# Side-chain swaps in a minibinder for a phage tail assembly chaperone

The target was a tail assembly chaperone from Nitunavirus, or possibly one domain of it. Its binding site combined helices bearing hydrophobic and acidic side chains with neighboring loops.

Target sequence: MPNLNGLNWVRQTPKFTHAQVEALKQLHTMSISTQLETLEDHGEWRFDFKPLNSKSPSDILYALATGEYELDTDEYEKYLMDRVDYWHSRDSTVYYEMMKVLDEYRQFQMQAEETS

The starting design was a helical minibinder of 86 residues: MSERDIRRVTRLAKIAVKSDVHRIAREYPDPAEALANARGALEKYIQSARIIFEDRLPPGEADRAARRSARSIRRRFREVVRELSQ

A model of the two together, with the target as the first chain:
């Protein structure tokens, strides 16, 4: 039964920012019972799961069920991630400094989202 | 996976369906577009519930849980759409 608009929307892999992925990973480490209990507070999280308040429950549940999602990263963040990965096995001092730059950029992005 | 957990998956999906239908109705002024997108969200919940059950229950049990859950979620969807149409 064709539902072209609905099928396109359902089949799109949800996108999550770095902070949202970290929250998903933490949630995914819990038992299924605890995950389900935690999800009941969607929209009201204040701490570790706060980044997920902005994502629809359907996207969160899909990501937990399938393990499938895309990173919602801009080109500069992708560049920084690539540089961090490059240095990880080559020079630990450079690696850690690049990690700091990446973290600062992500924090800047989070602040910009909060003021928009 | 307990029967309580199965009911929670369904309950979460029914809450999410109501929330998404209201949001979609505001986001898409054209009723046809709103309905198409709302049905997409509905099918995503049904698919997600089935995957959760299939990963954690024996195949026969998973299929029965998924079918029962889908009927309940679709019934909730119809109720919400009907309420918004009035």
């Amino acid at each position: 039964m064709p539902n072209l608009n609905g099928l396109n929307w359902v089949r799109q892999t949800p996108k999550f920012t770095h902070a949202q992925v970290e929250a998903l990973k933490q949630l995914h480490t819990m038992s299924i019972s605890t995950q389900l209990e935690t999800l009941e507070d969607h929209g009201e999280w204040r701490f570790d799961f706060k980044p997920l308040n902005s994502k629809s429950p359907s996207d969160i549940l899909y990501a937990l069920a399938t393990g499938e999602y895309e990173l919602d990263t801009d080109e500069y963040e992708k560049y920084l991630m690539d540089r961090v990965d490059y240095w990880h096995s080559r020079d630990s001092t450079v690696y850690y400094e690049m990690m700091k730059v990446l973290d600062e950029y992500r924090q800047f992005q989070m602040q910009a989202e909060e003021t928009s | 996976m307990s029967e309580r957990d199965i009911r929670r998956v369904t309950r979460l999906a029914k809450i999410a369906v109501k929330s998404d239908v209201h949001r979609i109705a505001r986001e898409y002024p054209d009723p046809a577009e709103a309905l198409a997108n709302a049905r997409g969200a509905l099918e995503k919940y049904i698919q997600s519930a089935r995957i959760i059950f299939e990963d954690r229950l024996p195949p026969g049990e998973a299929d029965r849980a998924a079918r029962r859950s889908a009927r309940s979620i679709r019934r909730r969807f119809r109720e919400v759409v009907r309420e918004l149409s009035q």

Every structure and outcome here came from computation, with nothing measured at the bench. Each variant was made from the running best and compared with it.

## D5P and I51V

In the binder's first helix, Asp5 hydrogen-bonded to target Ser33 and touched target Leu36. In its second, Ile51 rested against target Ala65. Introducing D5P and I51V brought a steep decline in predicted binding.

No reliable pose emerged. Proline may have disturbed the helix and removed the hydrogen bond, but the shorter valine could also have contributed.

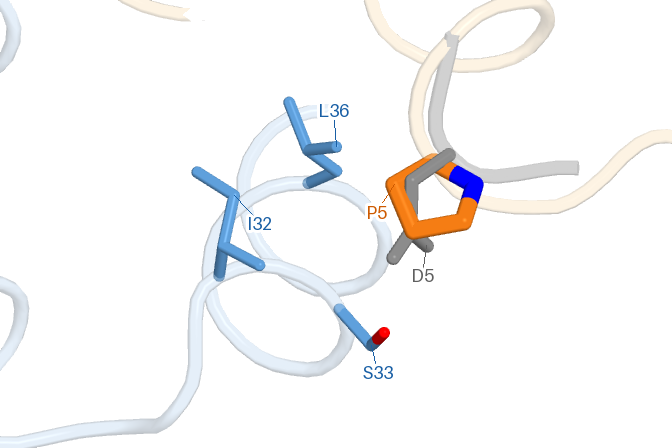
D5P laid onto the earlier design's pose, with the old side chain gray, the new one orange, and target Ile32, Ser33 and Leu36 blue. Only one of the repeated predictions is pictured each time, with dashes for its possible hydrogen bonds; the discussion ignores those that don't recur across predictions.

## R39E and S48I

Binder Arg39 had no steady target contact, while binder Ser48 touched target Leu61. The predicted consequence of R39E and S48I was preserved binding, and the starting design stayed on.

Glu39 found no steady partner either. The pose shifted, with Ile48 meeting target Tyr62 and binder Ile51 leaving target Ala65, perhaps an even trade.

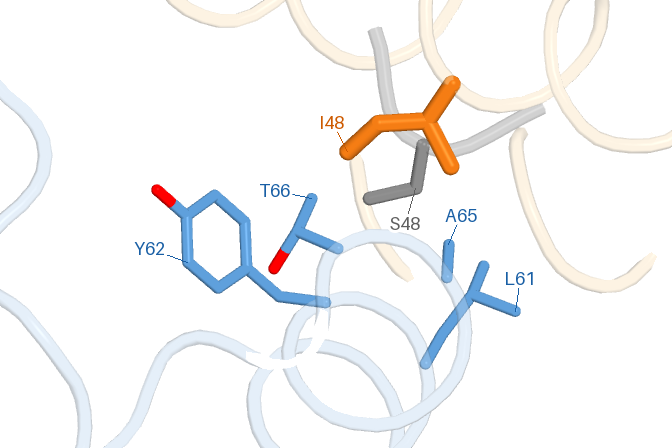
S48I beside target Leu61, Tyr62, Ala65 and Thr66.

## A36I and S48K

This variant changed binder Ala36, which lacked a steady target partner, and Ser48, the neighbor of target Leu61. In the prediction, the mutant looked like a big step backward.

It could not be placed with confidence. A charged lysine may have suited that hydrophobic patch poorly, though A36I could have altered the binder's own packing.

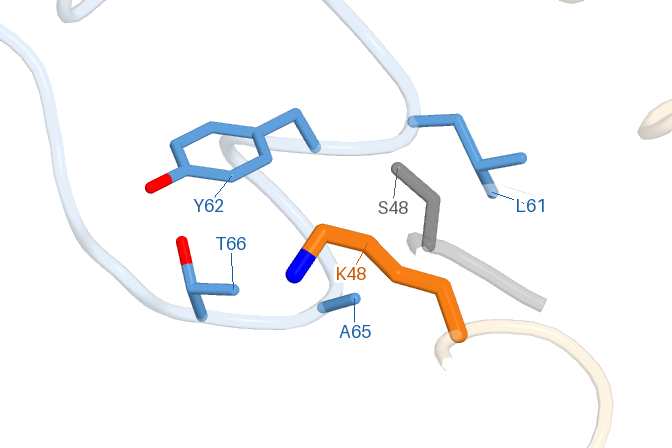
S48K near target Leu61, Tyr62, Ala65 and Thr66.

## G40P

Binder Gly40, in the second helix, only grazed target Trp9 and Val10. The predicted call on G40P was reduced binding.

The pose was uncertain. Proline lacks the backbone hydrogen that helical bonding needs, so it probably distorted this helix.

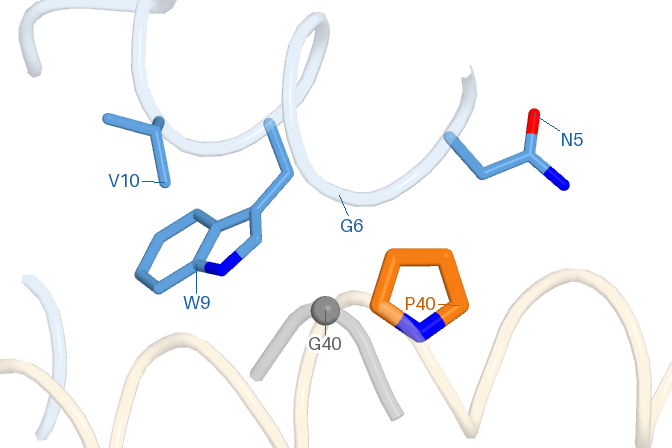
G40P with target Asn5, Gly6, Trp9 and Val10.

## G40M and I52S

Binder Gly40, close to target Trp9, changed together with Ile52, which lay against target Leu61 and Ala65. The computed binding outlook was strongly negative.

Again there was no dependable pose. Serine plausibly gave up useful hydrophobic packing, or methionine crowded the target loop; the pair left both possibilities open.

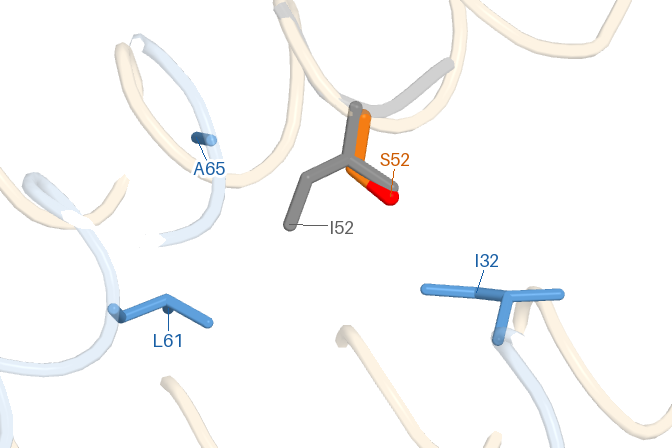
I52S laid onto the earlier design's pose, with target Ile32, Leu61 and Ala65.

## L12F and R56N

Binder Leu12, in the first helix, touched target Leu36, Leu39 and Glu40, and binder Arg56, in the second, leaned on target Ile32. Introducing L12F and R56N gave a large improvement in predicted binding, and this became the running best.

In a shifted pose, Phe12 nestled among target Leu39, His42, Pro57, Ile60 and Leu61, and binder Ile15 reached target Pro57. Asn56 still touched target Ile32. The aromatic ring probably filled a mostly hydrophobic pocket better, although this variant alone could not divide the credit.

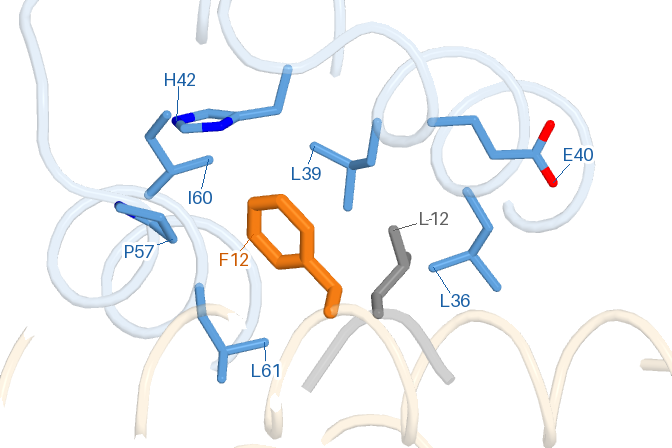
L12F among target Leu36, Leu39, Glu40, His42, Pro57, Ile60 and Leu61.

## A16I

Binder Ala16, one helical turn from Phe12, sat against target Pro57 and Ser58. The modelled consequence of A16I was weakened binding.

Ile16 kept both neighbors, and binder Ile52 gained target Ile32. However, Phe12 lost target His42 and Ile60, and binder Arg8 lost its packing against target Glu40. The extra bulk may have levered the ring partly out of its pocket.

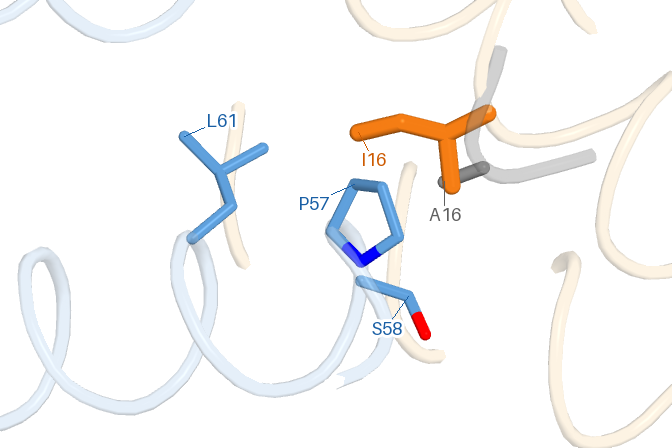
A16I facing target Pro57, Ser58 and Leu61.

## F12L and Y45W

Binder Phe12 occupied its pocket, while Tyr45, on the second helix, touched target Ser58. As modelled, the mutant carrying F12L and Y45W looked like a step backward.

Leu12 retained only target Leu39, and Trp45 made no steady contact. Binder Ile15 and Ala16 both left target Pro57, while binder Ile52 replaced Ser48 against target Leu61. Looser packing around the pocket seemed a likely cause, with either swap potentially responsible.

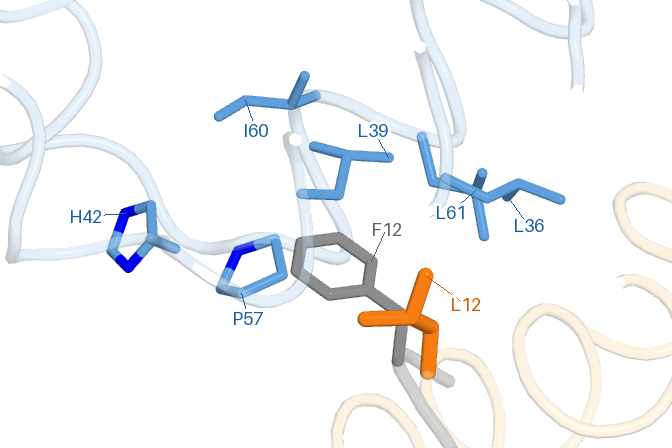
F12L with target Leu36, Leu39, His42, Pro57, Ile60 and Leu61.

## G40D and K44F

Binder Gly40 brushed target Trp9, and binder Lys44 skimmed target Trp9 and Val10. For G40D with K44F, the predicted call was little change in binding, so neither was kept.

Asp40 now met target Trp9, and Phe44 reached target Leu4, Trp9 and Tyr62. The added contacts did not explain the flat result, though opposing effects could have cancelled.

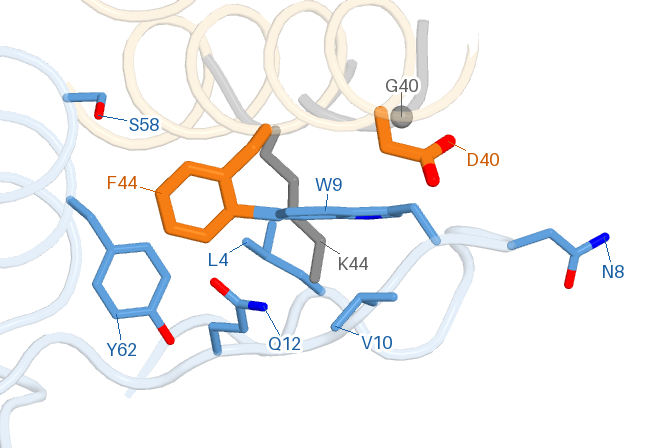
K44F and G40D near target Leu4, Trp9, Val10 and Tyr62.

## K44V

Here binder Lys44, with its glancing contact to target Trp9 and Val10, changed alone. The computed binding outlook for K44V was positive, and the swap joined the running best.

Val44 settled against target Trp9 and Arg11. A compact hydrophobic side chain probably suited the tryptophan better than a flexible lysine, and it removed a positive charge near the arginine.

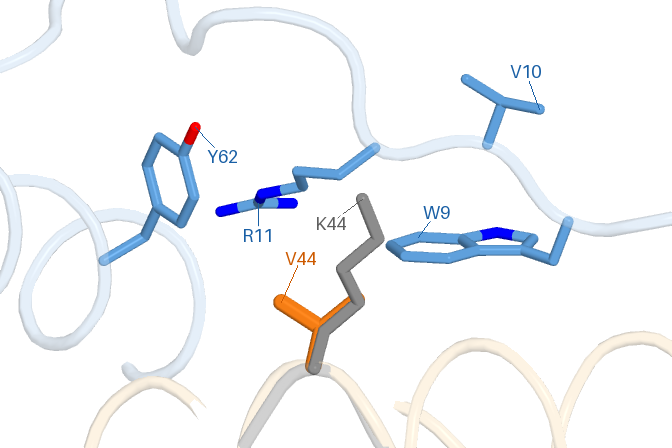
K44V beside target Trp9, Val10, Arg11 and Tyr62.

## N37Y

Binder Asn37, in the second helix, already touched target Trp9. Introducing N37Y produced no real shift in predicted binding, and it was set aside.

Tyr37 kept that contact and added target Met1. A chain end is often mobile, so touching it may have offered little.

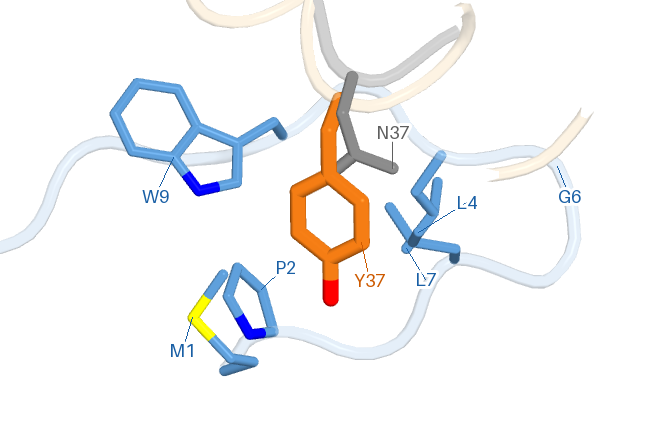
N37Y near target Met1, Leu4, Leu7 and Trp9.

## F12L

This swap changed only binder Phe12, then surrounded by target Leu39, His42, Pro57, Ile60 and Leu61. The predicted consequence of F12L was weakened binding.

Leu12 held on to target Leu61 alone. With binder Asn56 unchanged, this isolated a benefit of phenylalanine: leucine was hydrophobic too, but apparently too small to span the pocket.

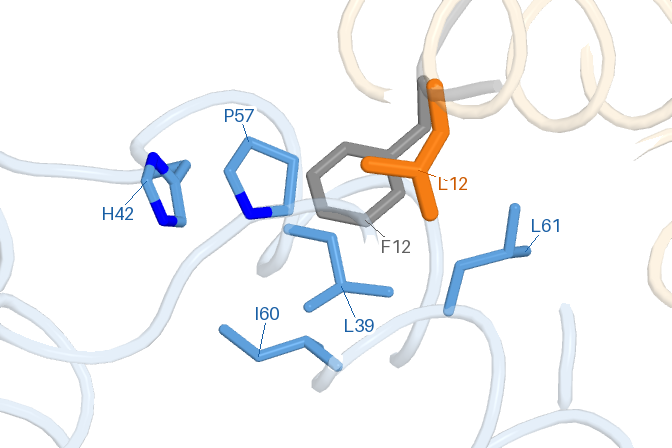
F12L among target Leu39, His42, Pro57, Ile60 and Leu61.

## A13S and I15T

In the binder's first helix, Ala13 scarcely reached target Leu61, while Ile15 lay against target His42 and Pro57. This mutant looked like a setback for predicted binding.

Ser13 remained marginal, Thr15 had no steady contact, and binder Phe12 lost target Ile60. Together, the more polar side chains probably weakened packing at the pocket's rim.

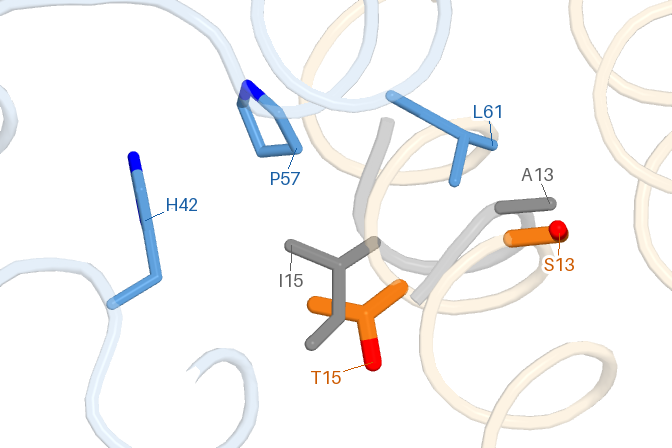
I15T and A13S with target His42, Pro57 and Leu61.

## R8K

Binder Arg8 stretched along target Leu36, Glu37 and Glu40, forming a salt bridge with the last. The predicted call on R8K was essentially unchanged binding, and the running best stood.

Lys8 lost target Glu37 but kept the other contacts, including the salt bridge, as seemed reasonable for a swap that conserved charge.

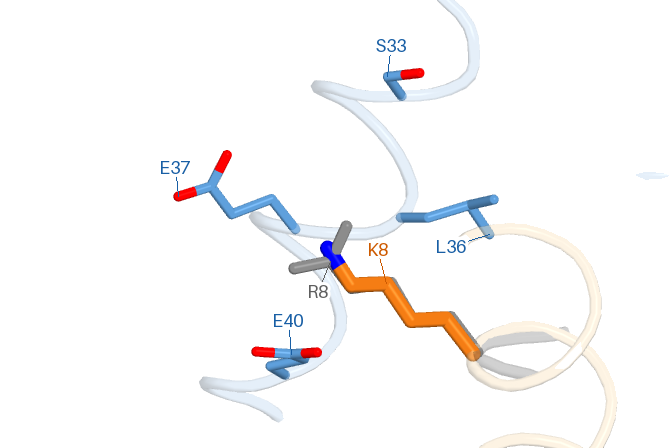
R8K alongside target Ser33, Leu36, Glu37 and Glu40.

## R8G and Y45N

This variant replaced binder Arg8, salt-bridged to target Glu40, and binder Tyr45, resting on target Ser58. The modelled binding outlook was positive, and both swaps entered the running best.

Gly8 only grazed target Leu36, but binder Arg4 gained a salt bridge to target Glu37. Asn45 met target Leu61, while binder Ala41 eased away from target Trp9. The new bridge may have offset the old one's loss, and the smaller side chains may have let the helices settle. Neither swap could be credited alone.

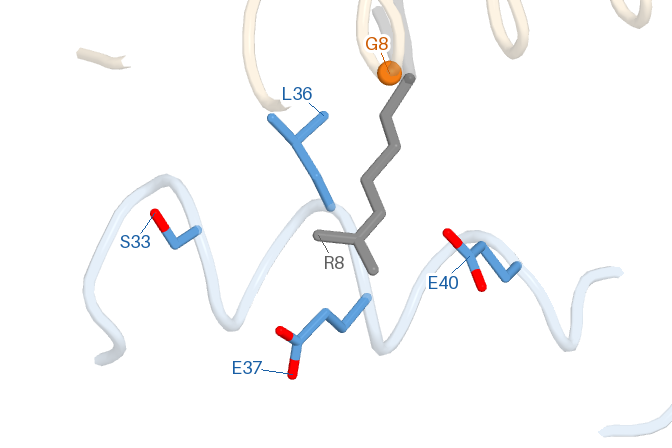
R8G opposite target Ser33, Leu36, Glu37 and Glu40.

## A41V

Binder Ala41, in the second helix, now hardly touched target Trp9. Introducing A41V left predicted binding about level, and it was not kept.

Val41 restored packing against that tryptophan, but the bridge from binder Arg4 to target Glu37 disappeared, possibly cancelling the gain.

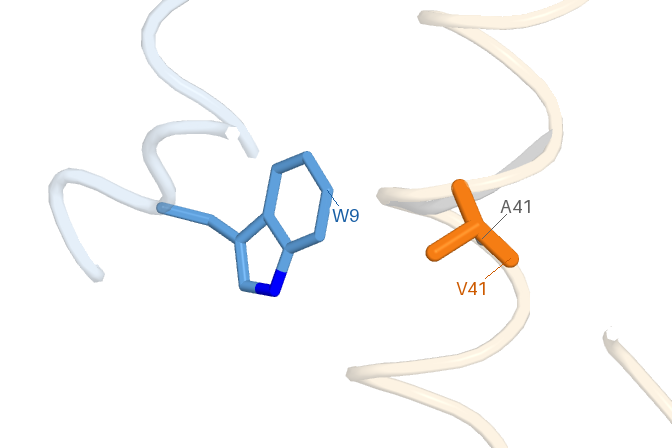
A41V next to target Trp9.

## V9A and A41L

Binder Val9 rested on target Leu36, and binder Ala41 brushed target Trp9. The computed consequence of V9A with A41L was preserved binding, leaving the running best in place.

Ala9 still touched target Leu36, Leu41 reached target Trp9 and Arg11, and binder Ile52 gained target Ile32. Extra packing on this loop may have been worth little, or the smaller alanine may have offset it.

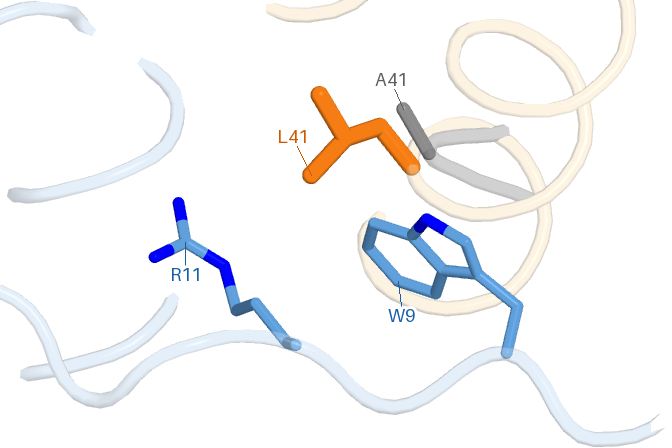
A41L beside target Trp9 and Arg11.

## The design with R8G, L12F, K44V, Y45N and R56N

The overall best carried these five swaps. Its predicted binding ranked far above the start's, and its interface was modelled with confidence.

Final sequence: MSERDIRGVTRFAKIAVKSDVHRIAREYPDPAEALANARGALEVNIQSARIIFEDNLPPGEADRAARRSARSIRRRFREVVRELSQ

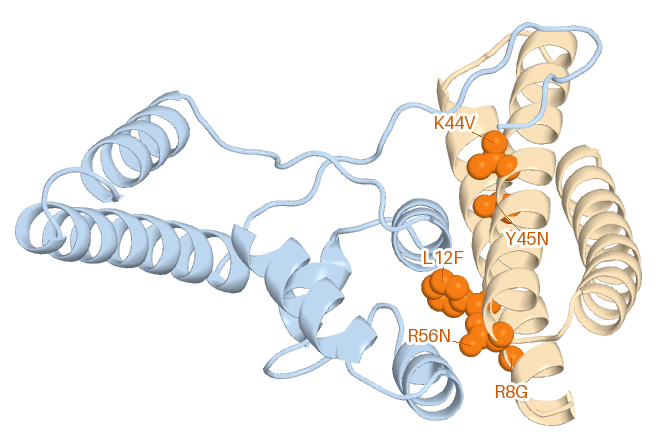
The whole final complex, with the target pale blue, the binder pale orange, and side chains that differ from the start as orange spheres.

## What this target wants from a binder

The predictions most clearly favored phenylalanine at binder position 12, in the pocket formed by target Leu39, His42, Pro57, Ile60 and Leu61. Around it, they preferred the binder's hydrophobic Ile15 and small Ala16. At binder position 44 they favored valine over lysine, finally seated against target Met1, Trp9, Arg11 and Tyr62.

Polar contacts flanked this core: binder Arg4 and Arg11 paired with target Glu37 and Glu40, and binder Asp5 and Asp20 hydrogen-bonded to target Ser33 and Ser58. Binder Ile51 and Ile52 covered target Ala65. None of these was tested alone, and binder Gly8 and Asn45 were favored only as a pair.

The predictions argued against proline in the binder's contact helices, bulk at position 16 and a more polar pocket rim. Less certainly, they disfavored lysine at 48 and serine at 52. Larger side chains at 37 and 41 added contacts around target Trp9 without improving expected binding.